Engineer: The target is a pyridoxamine 5'-phosphate oxidase family protein from Furfurilactobacillus, possibly a single domain: MLKTIKVAEKMLESATVFQVSTIDSLGFPNITALTPLKMDRSLDTIFFYTKHNSATVKNLSNTTNAAIYCFNEDAHTSLMLKGHFLIINPQELDSSWTDYLNGFQKSLNYIDPAILRFTSLAVKVRESGKVSYSDLQD

The starting antibody Fv, numbered sequentially along each chain, is: VH: EVQLQQSGAELVKAGASVKLSCPASGLTSYAFYMHWVKQRPEQGLEWIGRIDLVFGVKKFDPKFQGKATITADTSSNTAYLQLSSLTSEDTAVYYCARTNLIFLAYWGQGTTLTVSS VL: DIQMTQSSSSFSVSLGDRVTITCKATEDNEATFAWYQQKPGSAPRLLISGVSKLQTGVPSRFSGSGSGKDYTLSITSLQTEDVATYYCQQNYLHLTTFGGGTKLEIK

How does it sit?

Analyst: All structures and changes in binding here are computed, not measured. Binder residues carry VH or VL; the others are the target's. In CDR-H3, VH Leu101 lies against Met39, Phe47, Leu93 and Tyr100. In CDR-H2, VH Arg50 and VH Asp52 form salt bridges with Asp44 and Arg117, while VH Val54 and VH Phe55 cover Leu86. CDR-H1 reaches Ile88 and Glu92, and VL touches Glu13, Asp40 and Ser96.

Engineer: What happens with VH Val57 to Leu and VL Leu93 to Tyr?

Analyst: Computed binding goes up, and both mutations are kept. VH Val57 only grazes Thr119 and Ser120, whereas the longer leucine reaches Gln137. The VL tyrosine rests on helical Glu9 instead of Glu13. Either could be responsible.

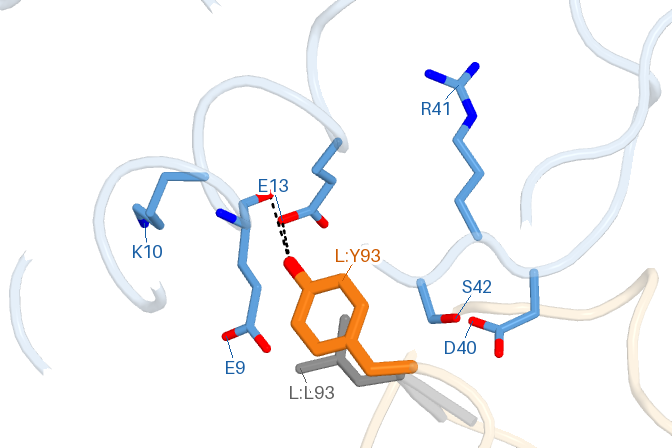
VL Leu93 to Tyr near Glu9 and Glu13, with the old side chain gray, the new one orange and target residues blue. The close-ups each come from a single predicted structure, whose polar contacts are dashed; the text counts only contacts that most of the models share.

Engineer: And VL His94 to Arg, in CDR-L3?

Analyst: That is a predicted loss. The histidine just brushes Asp44, while arginine lies against Leu136 and hydrogen-bonds to its backbone. But the pose shifts, pulling VH Ser29 off Ile88 and VH Phe32 off Phe47, which may outweigh the new bond.

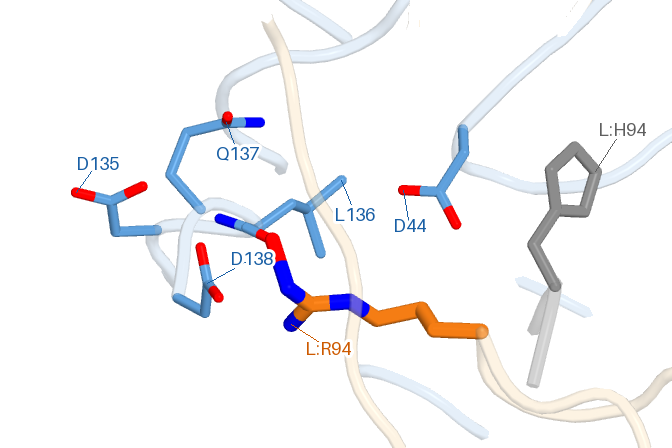
VL His94 to Arg near Asp44 and Leu136, with the old binder overlaid on the new pose.

Engineer: What about VH Phe32 to Leu with VL His94 to Leu?

Analyst: This variant is less likely to bind, by the model. VL Leu94 settles against Leu43 and Asp44, but VH Leu32 loses the ring's packing with Phe47 and Arg117. The pose moves too, so the cause is unclear.

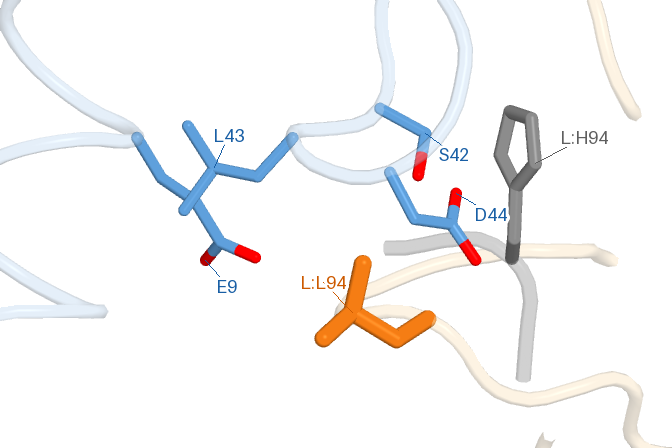
VL His94 to Leu near Leu43 and Asp44, with the old binder overlaid on the new pose.

Engineer: VH Ser29 to Gly, VH Tyr33 to His and VL Ser49 to Phe?

Analyst: Computed binding drops sharply, with no reliable pose. The mutations remove hydroxyls that bond to Glu92 and Thr45, and add bulk at a framework position that had no stable contact. Their effects can't be separated.

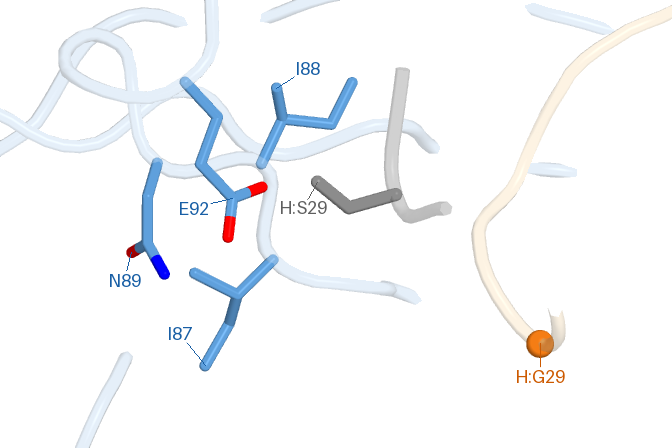
VH Ser29 to Gly near Ile88 and Glu92, overlaid on the earlier pose.

Engineer: Take VH Phe32 to Glu, VH Lys59 to Tyr and VL His94 to Thr.

Analyst: They are predicted to destabilize the complex severely, and its geometry becomes uncertain. The old lysine and histidine only skim Asp44. Putting a charge where a ring met Phe47 may be costly, as may losing a positive charge near Asp44.

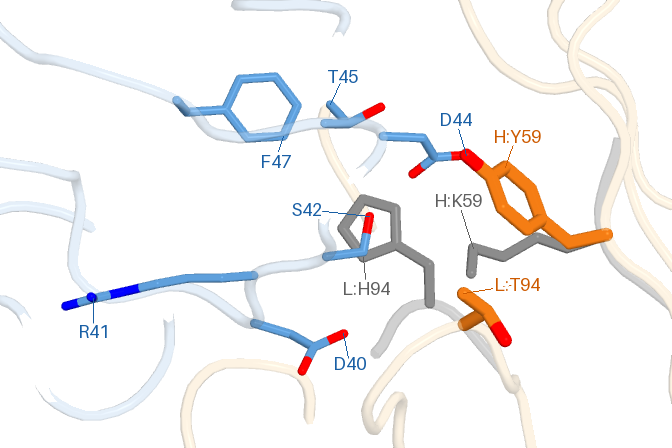
VL His94 to Thr and VH Lys59 to Tyr near Ser42 and Asp44, overlaid on the earlier pose.

Engineer: How about VH Phe32 to Ile, VH Arg50 to Gln, VH Leu101 to Gly and VL Asn29 to Arg?

Analyst: A large predicted loss, without a trustworthy pose. Glycine has no side chain to fill the hydrophobic patch around Phe47, and neutral glutamine cannot keep the Asp44 salt bridge. Both are plausible causes, though neither is isolated.

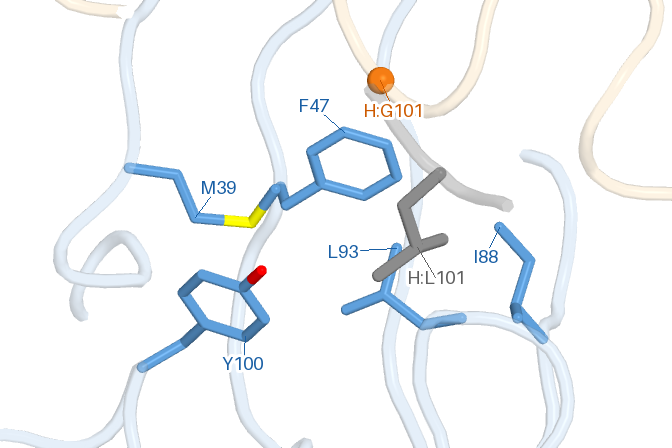
VH Leu101 to Gly near Met39, Phe47, Leu93 and Tyr100.

Engineer: VH Asn100 to Trp alone?

Analyst: By the model, it is far less likely to bind, and no dependable pose emerges. The asparagine sits lightly against Leu93 and Asp94, so I infer there is too little room for an indole ring.

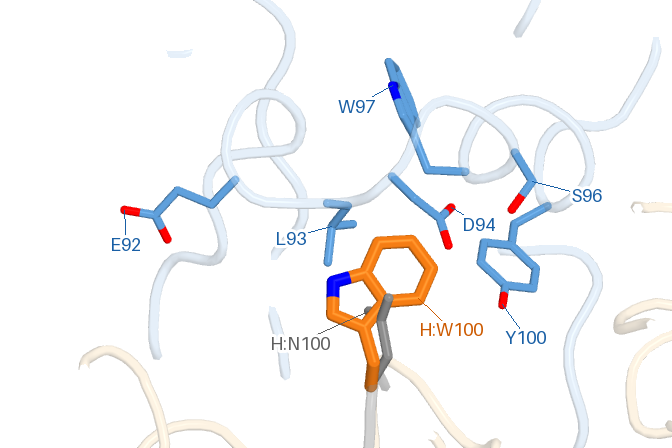
VH Asn100 to Trp near Leu93, Asp94 and Trp97, overlaid on the earlier pose.

Engineer: And VH Tyr30 to Gln, in CDR-H1?

Analyst: It is predicted to boost binding and joins the best design so far. Tyrosine leans on Glu92 and Leu93, while glutamine hardly reaches Leu86. The pose shifts, however: VH Ala31 now meets Leu86 and Ile88, and its backbone bonds to Arg117, though VH Phe32 leaves Phe47 and Arg117. Losing the ring may let the loop reseat, but that backbone bond also appears in earlier losing variants, so contacts give only a partial explanation.

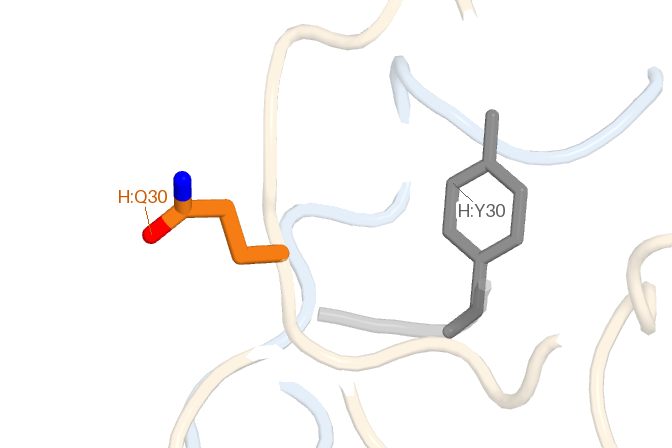
VH Tyr30 to Gln, with the old binder overlaid on the new pose and no target residue close enough to draw.

Engineer: What of VH Ser29 to Ile, VH Ala31 to Gly, VH Asn100 to Ser and VL Asn29 to Val?

Analyst: Computed binding falls steeply. VH Ile29 finds no lasting contact, and VH Gly31 keeps the Arg117 bond but loses the packing with Leu86 and Ile88. VH Ser100 gains a bond to Asp94, and VL Val29 stays clear of the target. Hydrogen bonds to Thr119, Leu136 and Tyr100 vanish elsewhere, so the damage seems spread out.

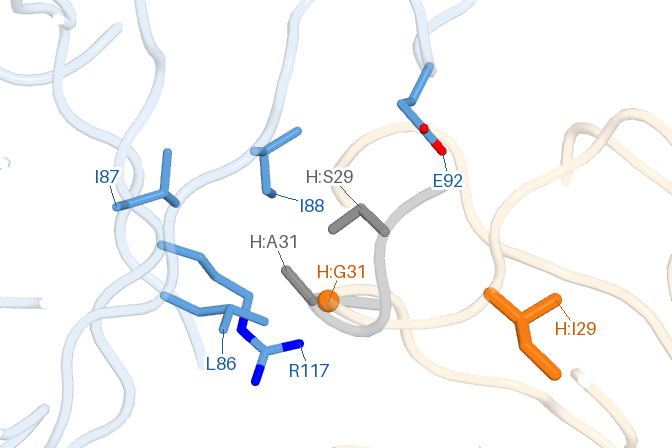
VH Ala31 to Gly and VH Ser29 to Ile near Leu86, Ile88, Glu92 and Arg117.

Engineer: Consider VH Phe55 to Leu, VH Ile102 to Asn and VL Thr32 to Ile.

Analyst: Together they are predicted to stabilize the complex, and all are carried forward. VH Leu55 still covers His84 and Leu86, and VH Asn102 still meets Phe47. VL Ile32 rests on Asp40, where threonine only grazed Arg41, and VH Leu101 adds Leu37. The fit may be closer, but no single mutation earns the credit.

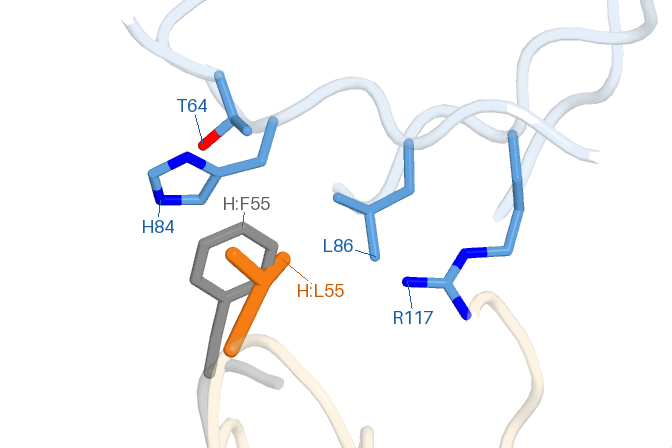
VH Phe55 to Leu near Thr64, His84 and Leu86.

Engineer: VH Thr28 to Asn, VH Asp52 to Thr, VH Lys59 to His and VL Ile32 to Gln?

Analyst: They are predicted to diminish binding greatly, leaving the pose unresolved. The outgoing residues supply, respectively, hydrogen bonds to Glu92, the Arg117 salt bridge, a bond to the Leu136 backbone and packing on Asp40. Disturbing so many together is probably too much.

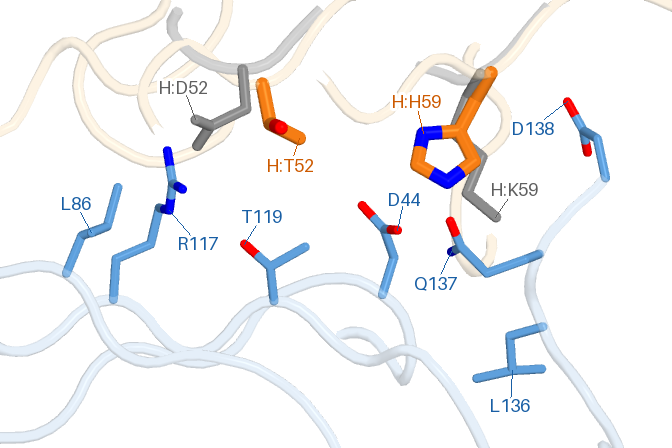
VH Lys59 to His and VH Asp52 to Thr near Arg117, Leu136 and Asp138, overlaid on the earlier pose.

Engineer: What about VH Ala31 to Gly, VH Tyr33 to Phe, VH Thr99 to Asp and VL Ala31 to Arg?

Analyst: A predicted gain, so all are kept. VH Gly31 trades its old contacts for a backbone-to-backbone bond with Ile87, and VH Gln30 now bonds there too. Glycine's flexibility may let the loop lie along that strand, though it also featured in a losing variant. VH Phe33 gives up bonds to Thr45 and Thr119 but stays against Thr45 and Arg117. VH Asp99 has no stable contact, and VL Arg31 only brushes Asp40.

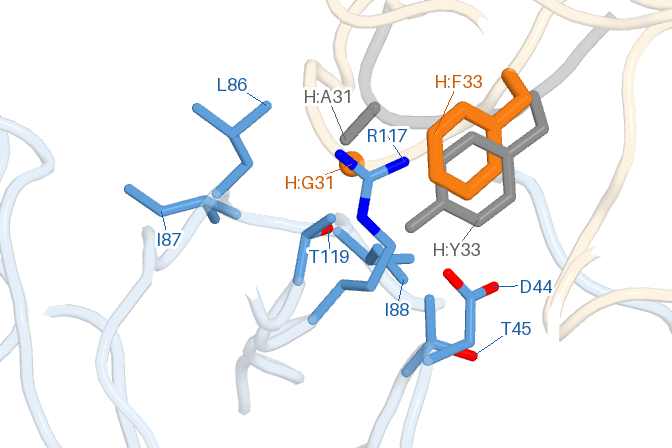
VH Tyr33 to Phe and VH Ala31 to Gly near Thr45, Ile87 and Arg117.

Engineer: And VH Asn102 to Ile with VL Leu54 to Phe?

Analyst: Computed binding is about the same, so neither is adopted. Isoleucine exchanges a hydrogen bond to Thr45 for packing on Met39, still touching Phe47. VL Phe54 loses a faint contact with Ser96. New packing elsewhere may offset lost salt bridges to Arg117 and Glu92.

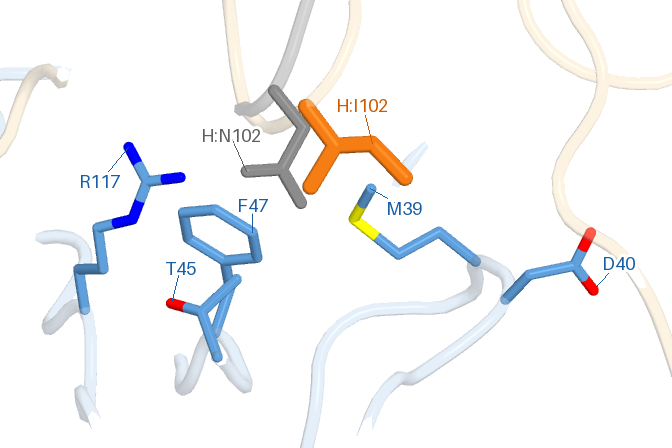
VH Asn102 to Ile near Met39, Thr45 and Phe47.

Engineer: VH Asn100 to Ser by itself?

Analyst: Predicted binding holds steady, and asparagine stays. It bonds to the Glu92 backbone and lies against Leu93, while serine scarcely touches either. Given the tryptophan result, small size seems to matter more than those contacts.

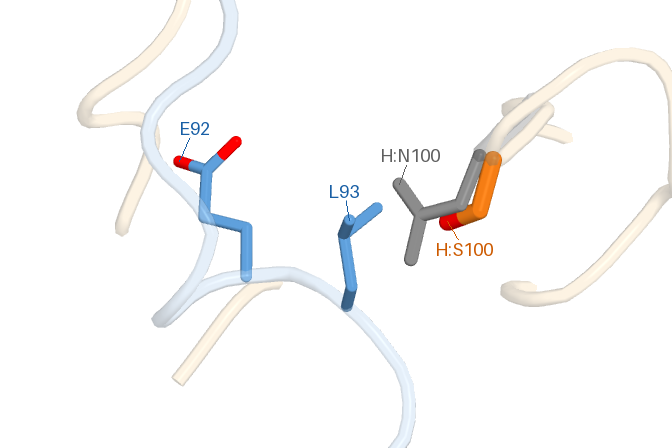
VH Asn100 to Ser near Glu92 and Leu93.

Engineer: How about VH Gly31 to Asp, VH Leu101 to Val, VH Phe103 to Leu and VL Tyr93 to Ser?

Analyst: Computed binding goes far down, with no convincing pose. Aspartate may crowd the Ile87 pairing, valine may fall short in the hydrophobic patch, and serine lacks the ring that covered Ile5 and Glu9. VH Phe103 only skimmed Met39 and Tyr100. Any could contribute.

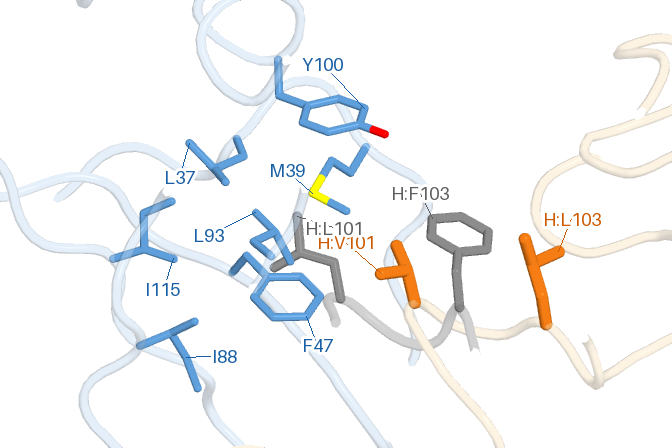
VH Leu101 to Val and VH Phe103 to Leu near Leu37, Met39, Phe47 and Tyr100.

Engineer: Which design is best overall?

Analyst: The variant that introduces VH Phe33, which has a confident modelled interface and is far more likely to bind than the start, by the model: VH: EVQLQQSGAELVKAGASVKLSCPASGLTSQGFFMHWVKQRPEQGLEWIGRIDLVLGLKKFDPKFQGKATITADTSSNTAYLQLSSLTSEDTAVYYCARDNLNFLAYWGQGTTLTVSS VL: DIQMTQSSSSFSVSLGDRVTITCKATEDNERIFAWYQQKPGSAPRLLISGVSKLQTGVPSRFSGSGSGKDYTLSITSLQTEDVATYYCQQNYYHLTTFGGGTKLEIK

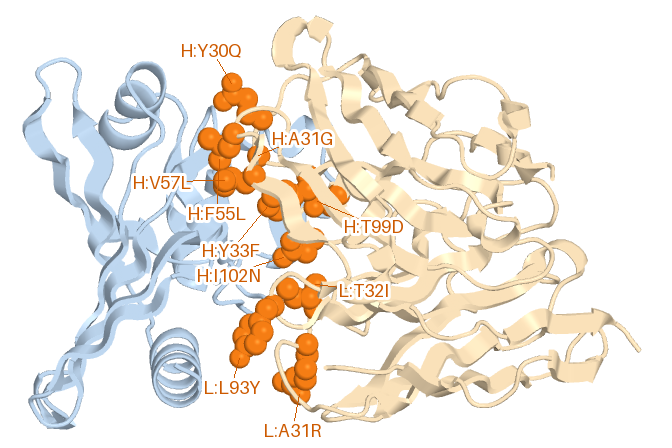
The final complex, with the target pale blue, the binder pale orange and side chains that differ from the start as orange spheres.

Engineer: So what does this target want?

Analyst: The predictions favor VH Leu101 in the hydrophobic patch of Leu37, Met39, Phe47, Leu93 and Tyr100, with aliphatic VH Val54 and VH Leu55 over Leu86. Around these sit complementary charges: VH Arg50 with Asp44, VH Asp52 with Arg117, VH Lys59 with Asp138, VH Arg98 with Glu92 and VL Lys53 with Asp99. In CDR-H1, they favor VH Thr28 and VH Ser29 hydroxyls near Glu92, with VH Gln30 and VH Gly31 pairing against the Ile87 backbone. Rings suit VH Phe33 against Arg117 and VL Tyr93 against Ile5 and Glu9. Most of these preferences rest on contacts or grouped mutations.

Single mutations argue for a small residue at VH position 100, and against tyrosine at VH position 30 or arginine at VL position 94. Less certainly, the predictions disfavor shrinking VH Leu101, replacing VH Phe32 or removing several polar anchors at once.